# Designing a minibinder against a cyanovirin-containing protein from Alphaproteobacteria

Target sequence: MRNILFAASAAMVFAATAGTPAFANSTFPYTCSNTSFEWNASGQPTIQSTCLQANGSPHATSLVLMGISNQNGRLTQGTGASTFQQSCGSIKILIDGPIVTLSAYCRSSSGSNQPTSLSLNNIGNMNGNLTQQ

Starting binder: MEELLRELRRRMPSLEPSEAEEFFRERRRELRRRFREALRRRGRSASSSRRRRAERGFRRFASALEENADDPVIVSAAFLDFRLAYRALLA

All structures and outcomes here are computed predictions, and none rests on a measured affinity.

## 1. S76G/L80N

S76G/L80N is evaluated for its effect on binding, and the predicted call is strongly unfavorable. In the starting binder's fourth helix, Ser76 rests against the target's Trp39, while Leu80 lies against both Trp39 and Gln85. Gly76 only grazes the tryptophan, and Asn80 loses Gln85. The binder's Arg9 also gives up its hydrogen bonds to the backbone of target Trp39 and Asn40. A small polar amide is plausibly a poor substitute for leucine beside an aromatic ring, though this pair cannot assign the blame.

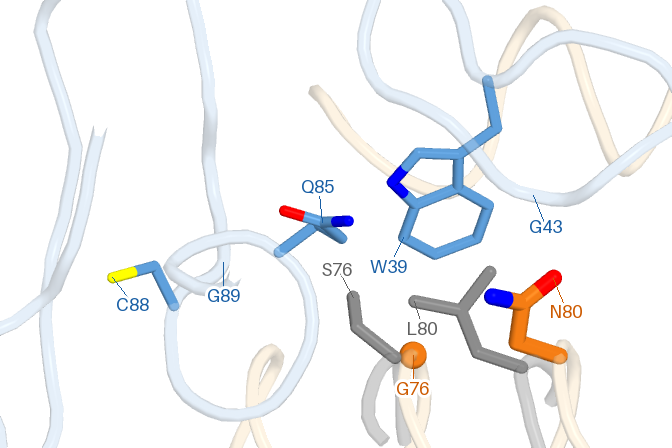
S76G and L80N near target Trp39, Gly43, Gln85, Cys88 and Gly89, with old side chains in gray, new ones in orange and target residues in blue. Each close-up shows one of several predicted models, with close polar atoms joined by dashes; the description keeps to bonds found in a majority of the models.

## 2. S14V/L80M

If S14V/L80M is applied to the starting binder, binding is predicted to go down. Ser14, in the first helix, hydrogen-bonds through its backbone to the target's Lys92, whereas Val14 leans on target Phe37 instead. Met80 keeps leucine's partners, Trp39 and Gln85, but the binder's Arg9 again loses its bonds to the target backbone. The new hydrophobic contact apparently does not repay the missing hydrogen bonds.

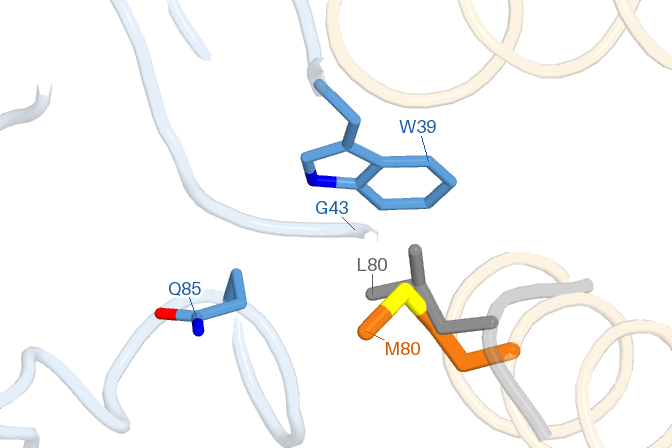
L80M with target Trp39, Gly43 and Gln85.

## 3. P72D/L80I

The model says P72D/L80I greatly weakens the interface. The binder's Pro72, at the start of the fourth helix, normally sits against the target's Gly89 and Ser90. Aspartate replaces that rigid ring with a charge, while isoleucine at 80 brings branching closer to the helix backbone. Either could spoil the fit, but the variant cannot be placed reliably on the target, so there are no new contacts to interpret.

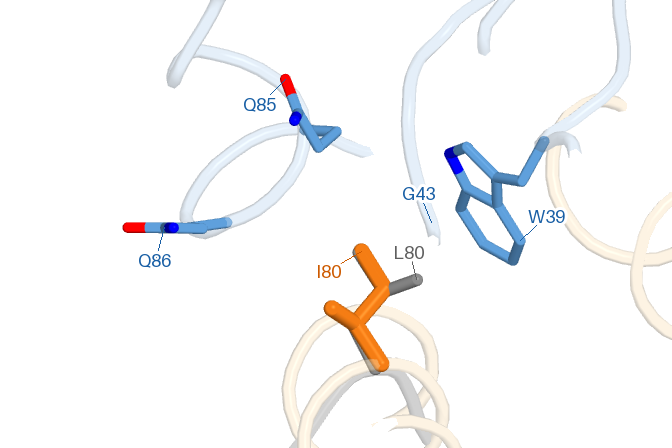
L80I with target Trp39, Gly43, Gln85 and Gln86.

## 4. P72A/L80Q

According to the prediction, the P72A/L80Q variant binds worse than the running best, still the starting design. Ala72 preserves proline's contacts with target Gly89 and Ser90. Gln80 stays on target Trp39 and trades Gln85 for a hydrogen bond to the Gly43 backbone. Meanwhile, the binder's Arg9 loses its bonds to Trp39 and Asn40, and its Arg83 loses one to Ser42. A hydrogen bond gained locally can come with losses elsewhere.

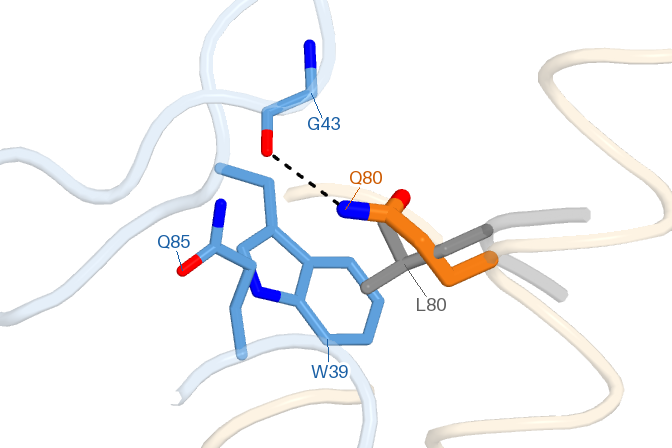
L80Q with target Trp39, Gly43 and Gln85.

## 5. P13A/E16S

If P13A/E16S is tested, it is expected to come out behind the running best. Pro13, late in the binder's first helix, nestles against target Phe37 and Trp39 and has backbone hydrogen bonding with Ser90 and Ile91. Glu16, in the following loop, forms a salt bridge with target Lys92.

Ala13 merely brushes target residues 90 to 92, and Ser16 finds no lasting partner. The binder shifts, and its Arg9 turns toward target Phe37 and Glu38. Ring packing and charge pairing probably help set the binder's position, although both are removed together here.

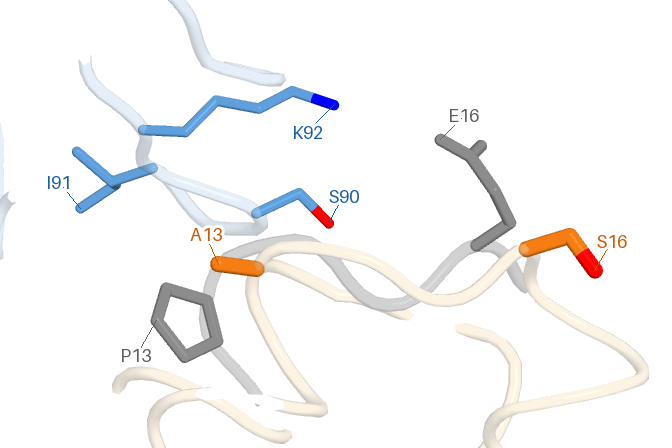
P13A and E16S near target Ser90, Ile91 and Lys92, with the old binder overlaid on the new pose.

## 6. L5F/R83F

For L5F/R83F, predicted affinity is higher than that of the running best. Position 5, in the first helix, has no persistent target contact as either residue. In the fourth helix, Arg83 hydrogen-bonds to the backbone of target Ala41 and Ser42, while Phe83 lies against Ala41 and Gly43, small residues that may leave room for a ring.

The binder's Val73 gains contact with target Tyr105 and its Leu80 with Gly43, although Leu15 loses a backbone bond to target Ser90. Tighter packing may explain the gain, but neither replacement is isolated. Both are carried forward.

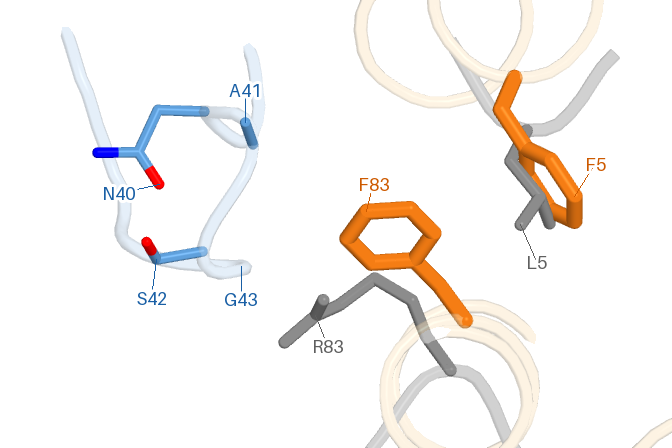
R83F and L5F, with target Asn40, Ala41, Ser42 and Gly43.

## 7. V73L/F79N

The predicted call on V73L/F79N is strongly unfavorable for binding. The binder's Val73 fits among target Ser87, Cys88, Tyr105, Arg107 and Asn113, and its Phe79 lies against Trp39. The model finds no trustworthy docking arrangement for the variant. Leucine may be too long for the valine's niche, and asparagine cannot supply an aromatic face, but both explanations are inferred from the earlier structure.

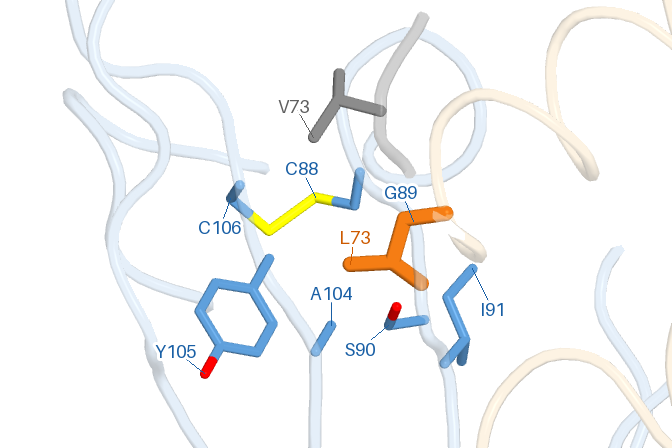
V73L overlaid on the earlier design's pose, with target Cys88, Gly89, Ser90, Ile91, Ala104, Tyr105 and Cys106.

## 8. S76Q/F79Y

With S76Q/F79Y applied, modelled binding goes down sharply. In the running best, Ser76 only skims target Trp39, Cys88 and Gly89. Gln76 makes fuller contact with Trp39 and Gly89, and Tyr79 stays on Trp39 as phenylalanine did. However, the binder's Arg9 loses its hydrogen bond to the Trp39 backbone, and Val73 loses target Tyr105. The added bulk may hold the helix away from its preferred seat.

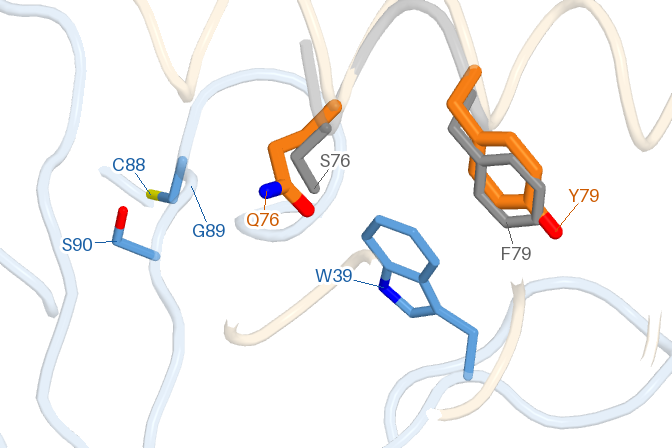
S76Q and F79Y with target Trp39, Cys88, Gly89 and Ser90.

## 9. S76G/F83R

The model says S76G/F83R strengthens the interface. Gly76 retains just a glancing contact with target Trp39. The restored Arg83 exchanges phenylalanine's packing for hydrogen bonds to the backbone of target Ala41 and Ser42. In the first helix, Met12 now reaches target Trp39, Pro13 reaches Glu38, and Ser14 bonds to Lys92. Some contacts go, including binder Pro72 with target Ser90 and binder Val73 with Tyr105.

Glycine usually costs helix stability, but here it may allow a closer approach. The new running best is the starting sequence plus L5F/S76G. Since S76G also appeared in variant 1, suspicion there shifts toward L80N, although the backgrounds differ.

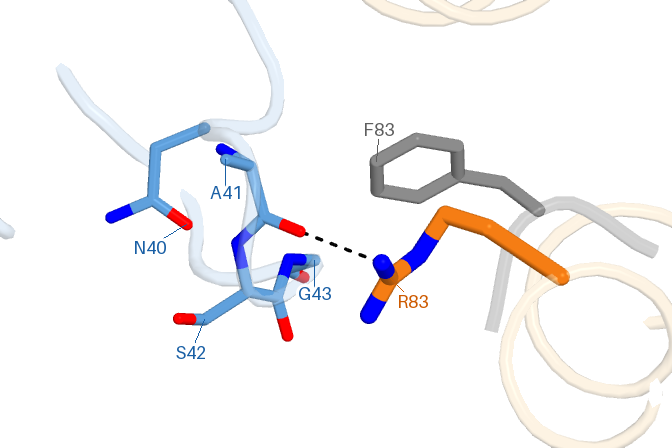
F83R with target Asn40, Ala41, Ser42 and Gly43.

## 10. G76E/L80Y

The G76E/L80Y variant is predicted to bind far worse than the running best. Glu76 leaves target Trp39, touching Gly89 and hydrogen-bonding to the Ser90 backbone. Tyr80 keeps Trp39 but loses Gln85. The binder moves, and its Arg9 abandons target Trp39 for Ser36, Phe37 and Glu38. As in variant 8, a long side chain at 76 accompanies a large drop, which suggests crowding, though tyrosine could contribute too.

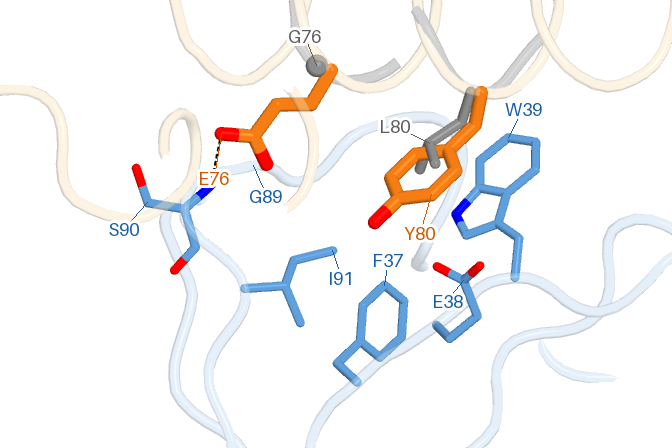
L80Y and G76E near target Phe37, Glu38, Trp39, Gly89, Ser90 and Ile91, with the old binder overlaid on the new pose.

## 11. S14Y/L15Q

If tested, S14Y/L15Q should, by the prediction, finish far behind the running best. The binder's Ser14 hydrogen-bonds with target Ile91 and Lys92, and the backbone of Leu15 bonds to Ser90. No dependable pose emerges for the variant. These bonds need precise main-chain geometry, which a bulky tyrosine or the loss of a hydrophobic leucine could disturb.

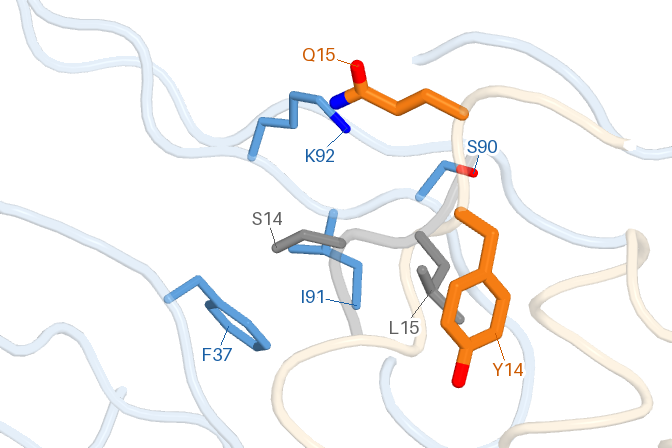
S14Y and L15Q overlaid on the earlier design's pose, with target Phe37, Ser90, Ile91 and Lys92.

## 12. R10Q/P17G

For R10Q/P17G, computed affinity is much lower than that of the running best. Gln10 touches target Glu38 as Arg10 did, but without the complementary charge. Pro17, at the start of the second helix, lightly touches target Ser90, and Gly17 has no stable contact. The binder's Glu16 gains contact with Ser90, but Ser14 and Leu15 lose their bonds to target Ile91 and Ser90. Swapping rigid proline for flexible glycine may loosen this stretch.

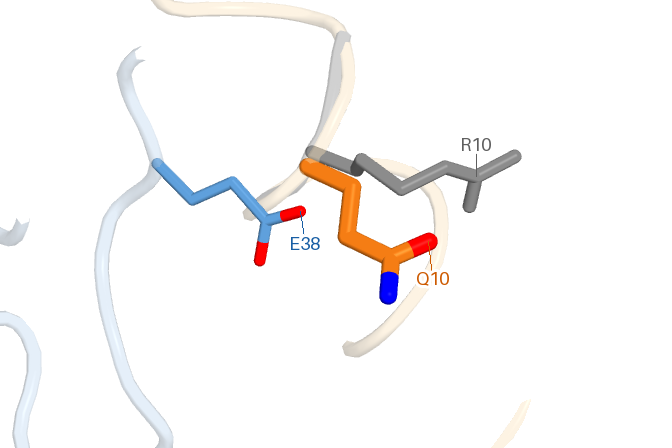
R10Q with target Glu38.

## 13. L80F/D81H

L80F/D81H receives a strongly unfavorable call for predicted binding. Phe80 lies against target Gly43 and Gln86, giving up leucine's contacts with Trp39 and Gln85. Next to it in the helix, His81 loses the faint contact Asp81 had with target Gln86. Phenylalanine is hydrophobic yet settles elsewhere, which suggests that shape matters at 80 as well as greasiness.

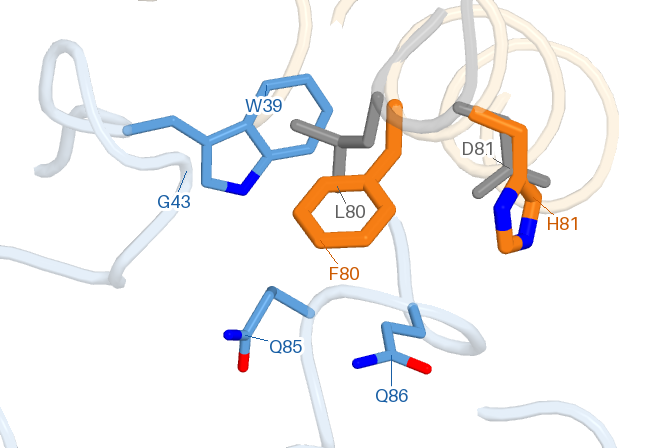
L80F and D81H with target Trp39, Gly43, Gln85 and Gln86.

## 14. R9V/R10H

Applying R9V/R10H sends predicted binding steeply down. The binder's Arg9 stretches along target Trp39, Asn40 and Ala41, hydrogen-bonding to the backbone of the first two. Val9 touches only Glu38. His10 adds a hydrogen bond to that glutamate, but the binder's Ser14 loses its bonds to target Ile91 and Lys92. Short, branched valine probably cannot cover the same surface, and it is also a poorer helix former.

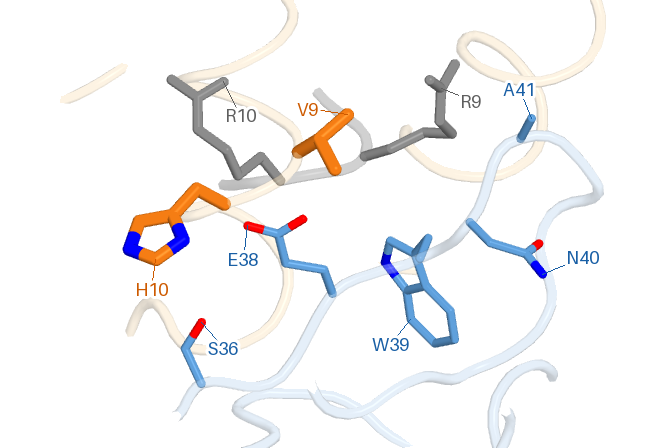
R9V and R10H with target Ser36, Glu38, Trp39, Asn40 and Ala41.

## 15. R9V/E16Q

The model says R9V/E16Q severely weakens the interface. Besides losing arginine's reach at 9, the binder loses the charge that pairs Glu16 with target Lys92. The complex is too uncertain for its contacts to be read. Both variants containing R9V fall far behind, which points toward Arg9 without isolating it.

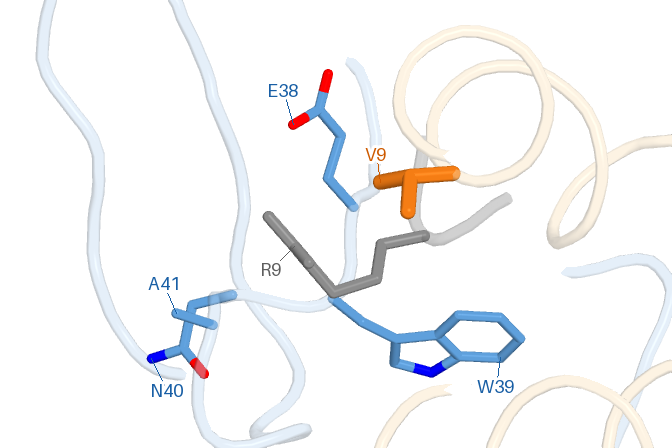
R9V with target Glu38, Trp39, Asn40 and Ala41.

## 16. L15M/R83E

According to the prediction, L15M/R83E binds better than the running best. Met15 keeps the loop's backbone bond to target Ser90. Glu83 gives up arginine's bonds to target Ala41 and Ser42 and only brushes Ala41, while the binder's Leu84 moves against Ser42. Binder Arg9 and Ser14 lose their bonds to target Asn40 and Ile91, respectively. These contacts do not readily explain the gain, and neither replacement can take sole credit. Both are kept.

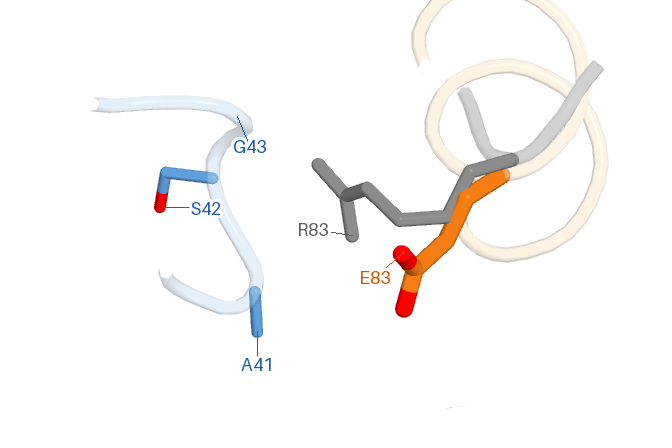
R83E with target Ala41, Ser42 and Gly43.

## The final design

Variant 16 is the overall best, carrying L5F/L15M/S76G/R83E. It has a confidently modelled interface and is predicted to bind far better than the start.

Final binder: MEELFRELRRRMPSMEPSEAEEFFRERRRELRRRFREALRRRGRSASSSRRRRAERGFRRFASALEENADDPVIVGAAFLDFELAYRALLA

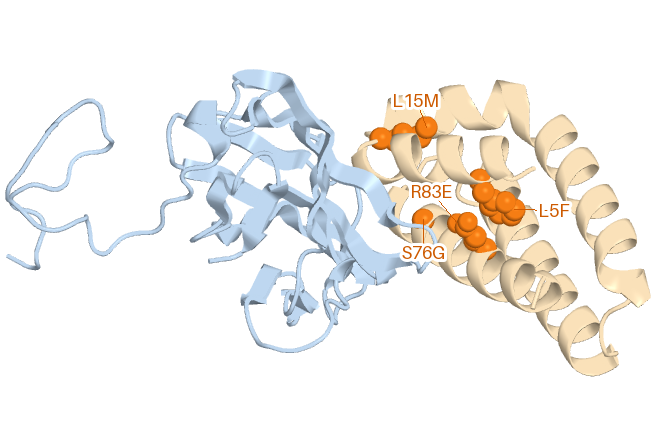
The final complex, with the target in pale blue, the binder in pale orange and side chains that differ from the start as orange spheres.

## What this target wants from a binder

Because every variant pairs replacements, advice on single positions is inferred. The predictions favor surrounding the target's Trp39 with the binder's Arg9, Met12, Pro13, Phe79 and Leu80. That means a long side chain at 9, proline at 13, an aromatic ring at 79 and leucine at 80, where every variant with a substitute falls behind.

They also favor preserving the backbone bonds from binder positions 13 to 15 to target Ser90, Ile91 and Lys92, with serine at 14, leucine or methionine at 15, and proline at 17. On the charged side, binder Glu16 pairs with target Lys92, Asp71 pairs with Arg107, and Arg10 sits by Glu38. The fourth helix does best with a compact valine at 73 and glycine or serine at 76. Position 83 looks permissive, since arginine, phenylalanine and glutamate each appear in an improved design.

The modelled results argue against bulk at 76, aromatic or polar substitutes at 80, valine at 9, and removing the charge at 16, even where a replacement makes a new contact of its own.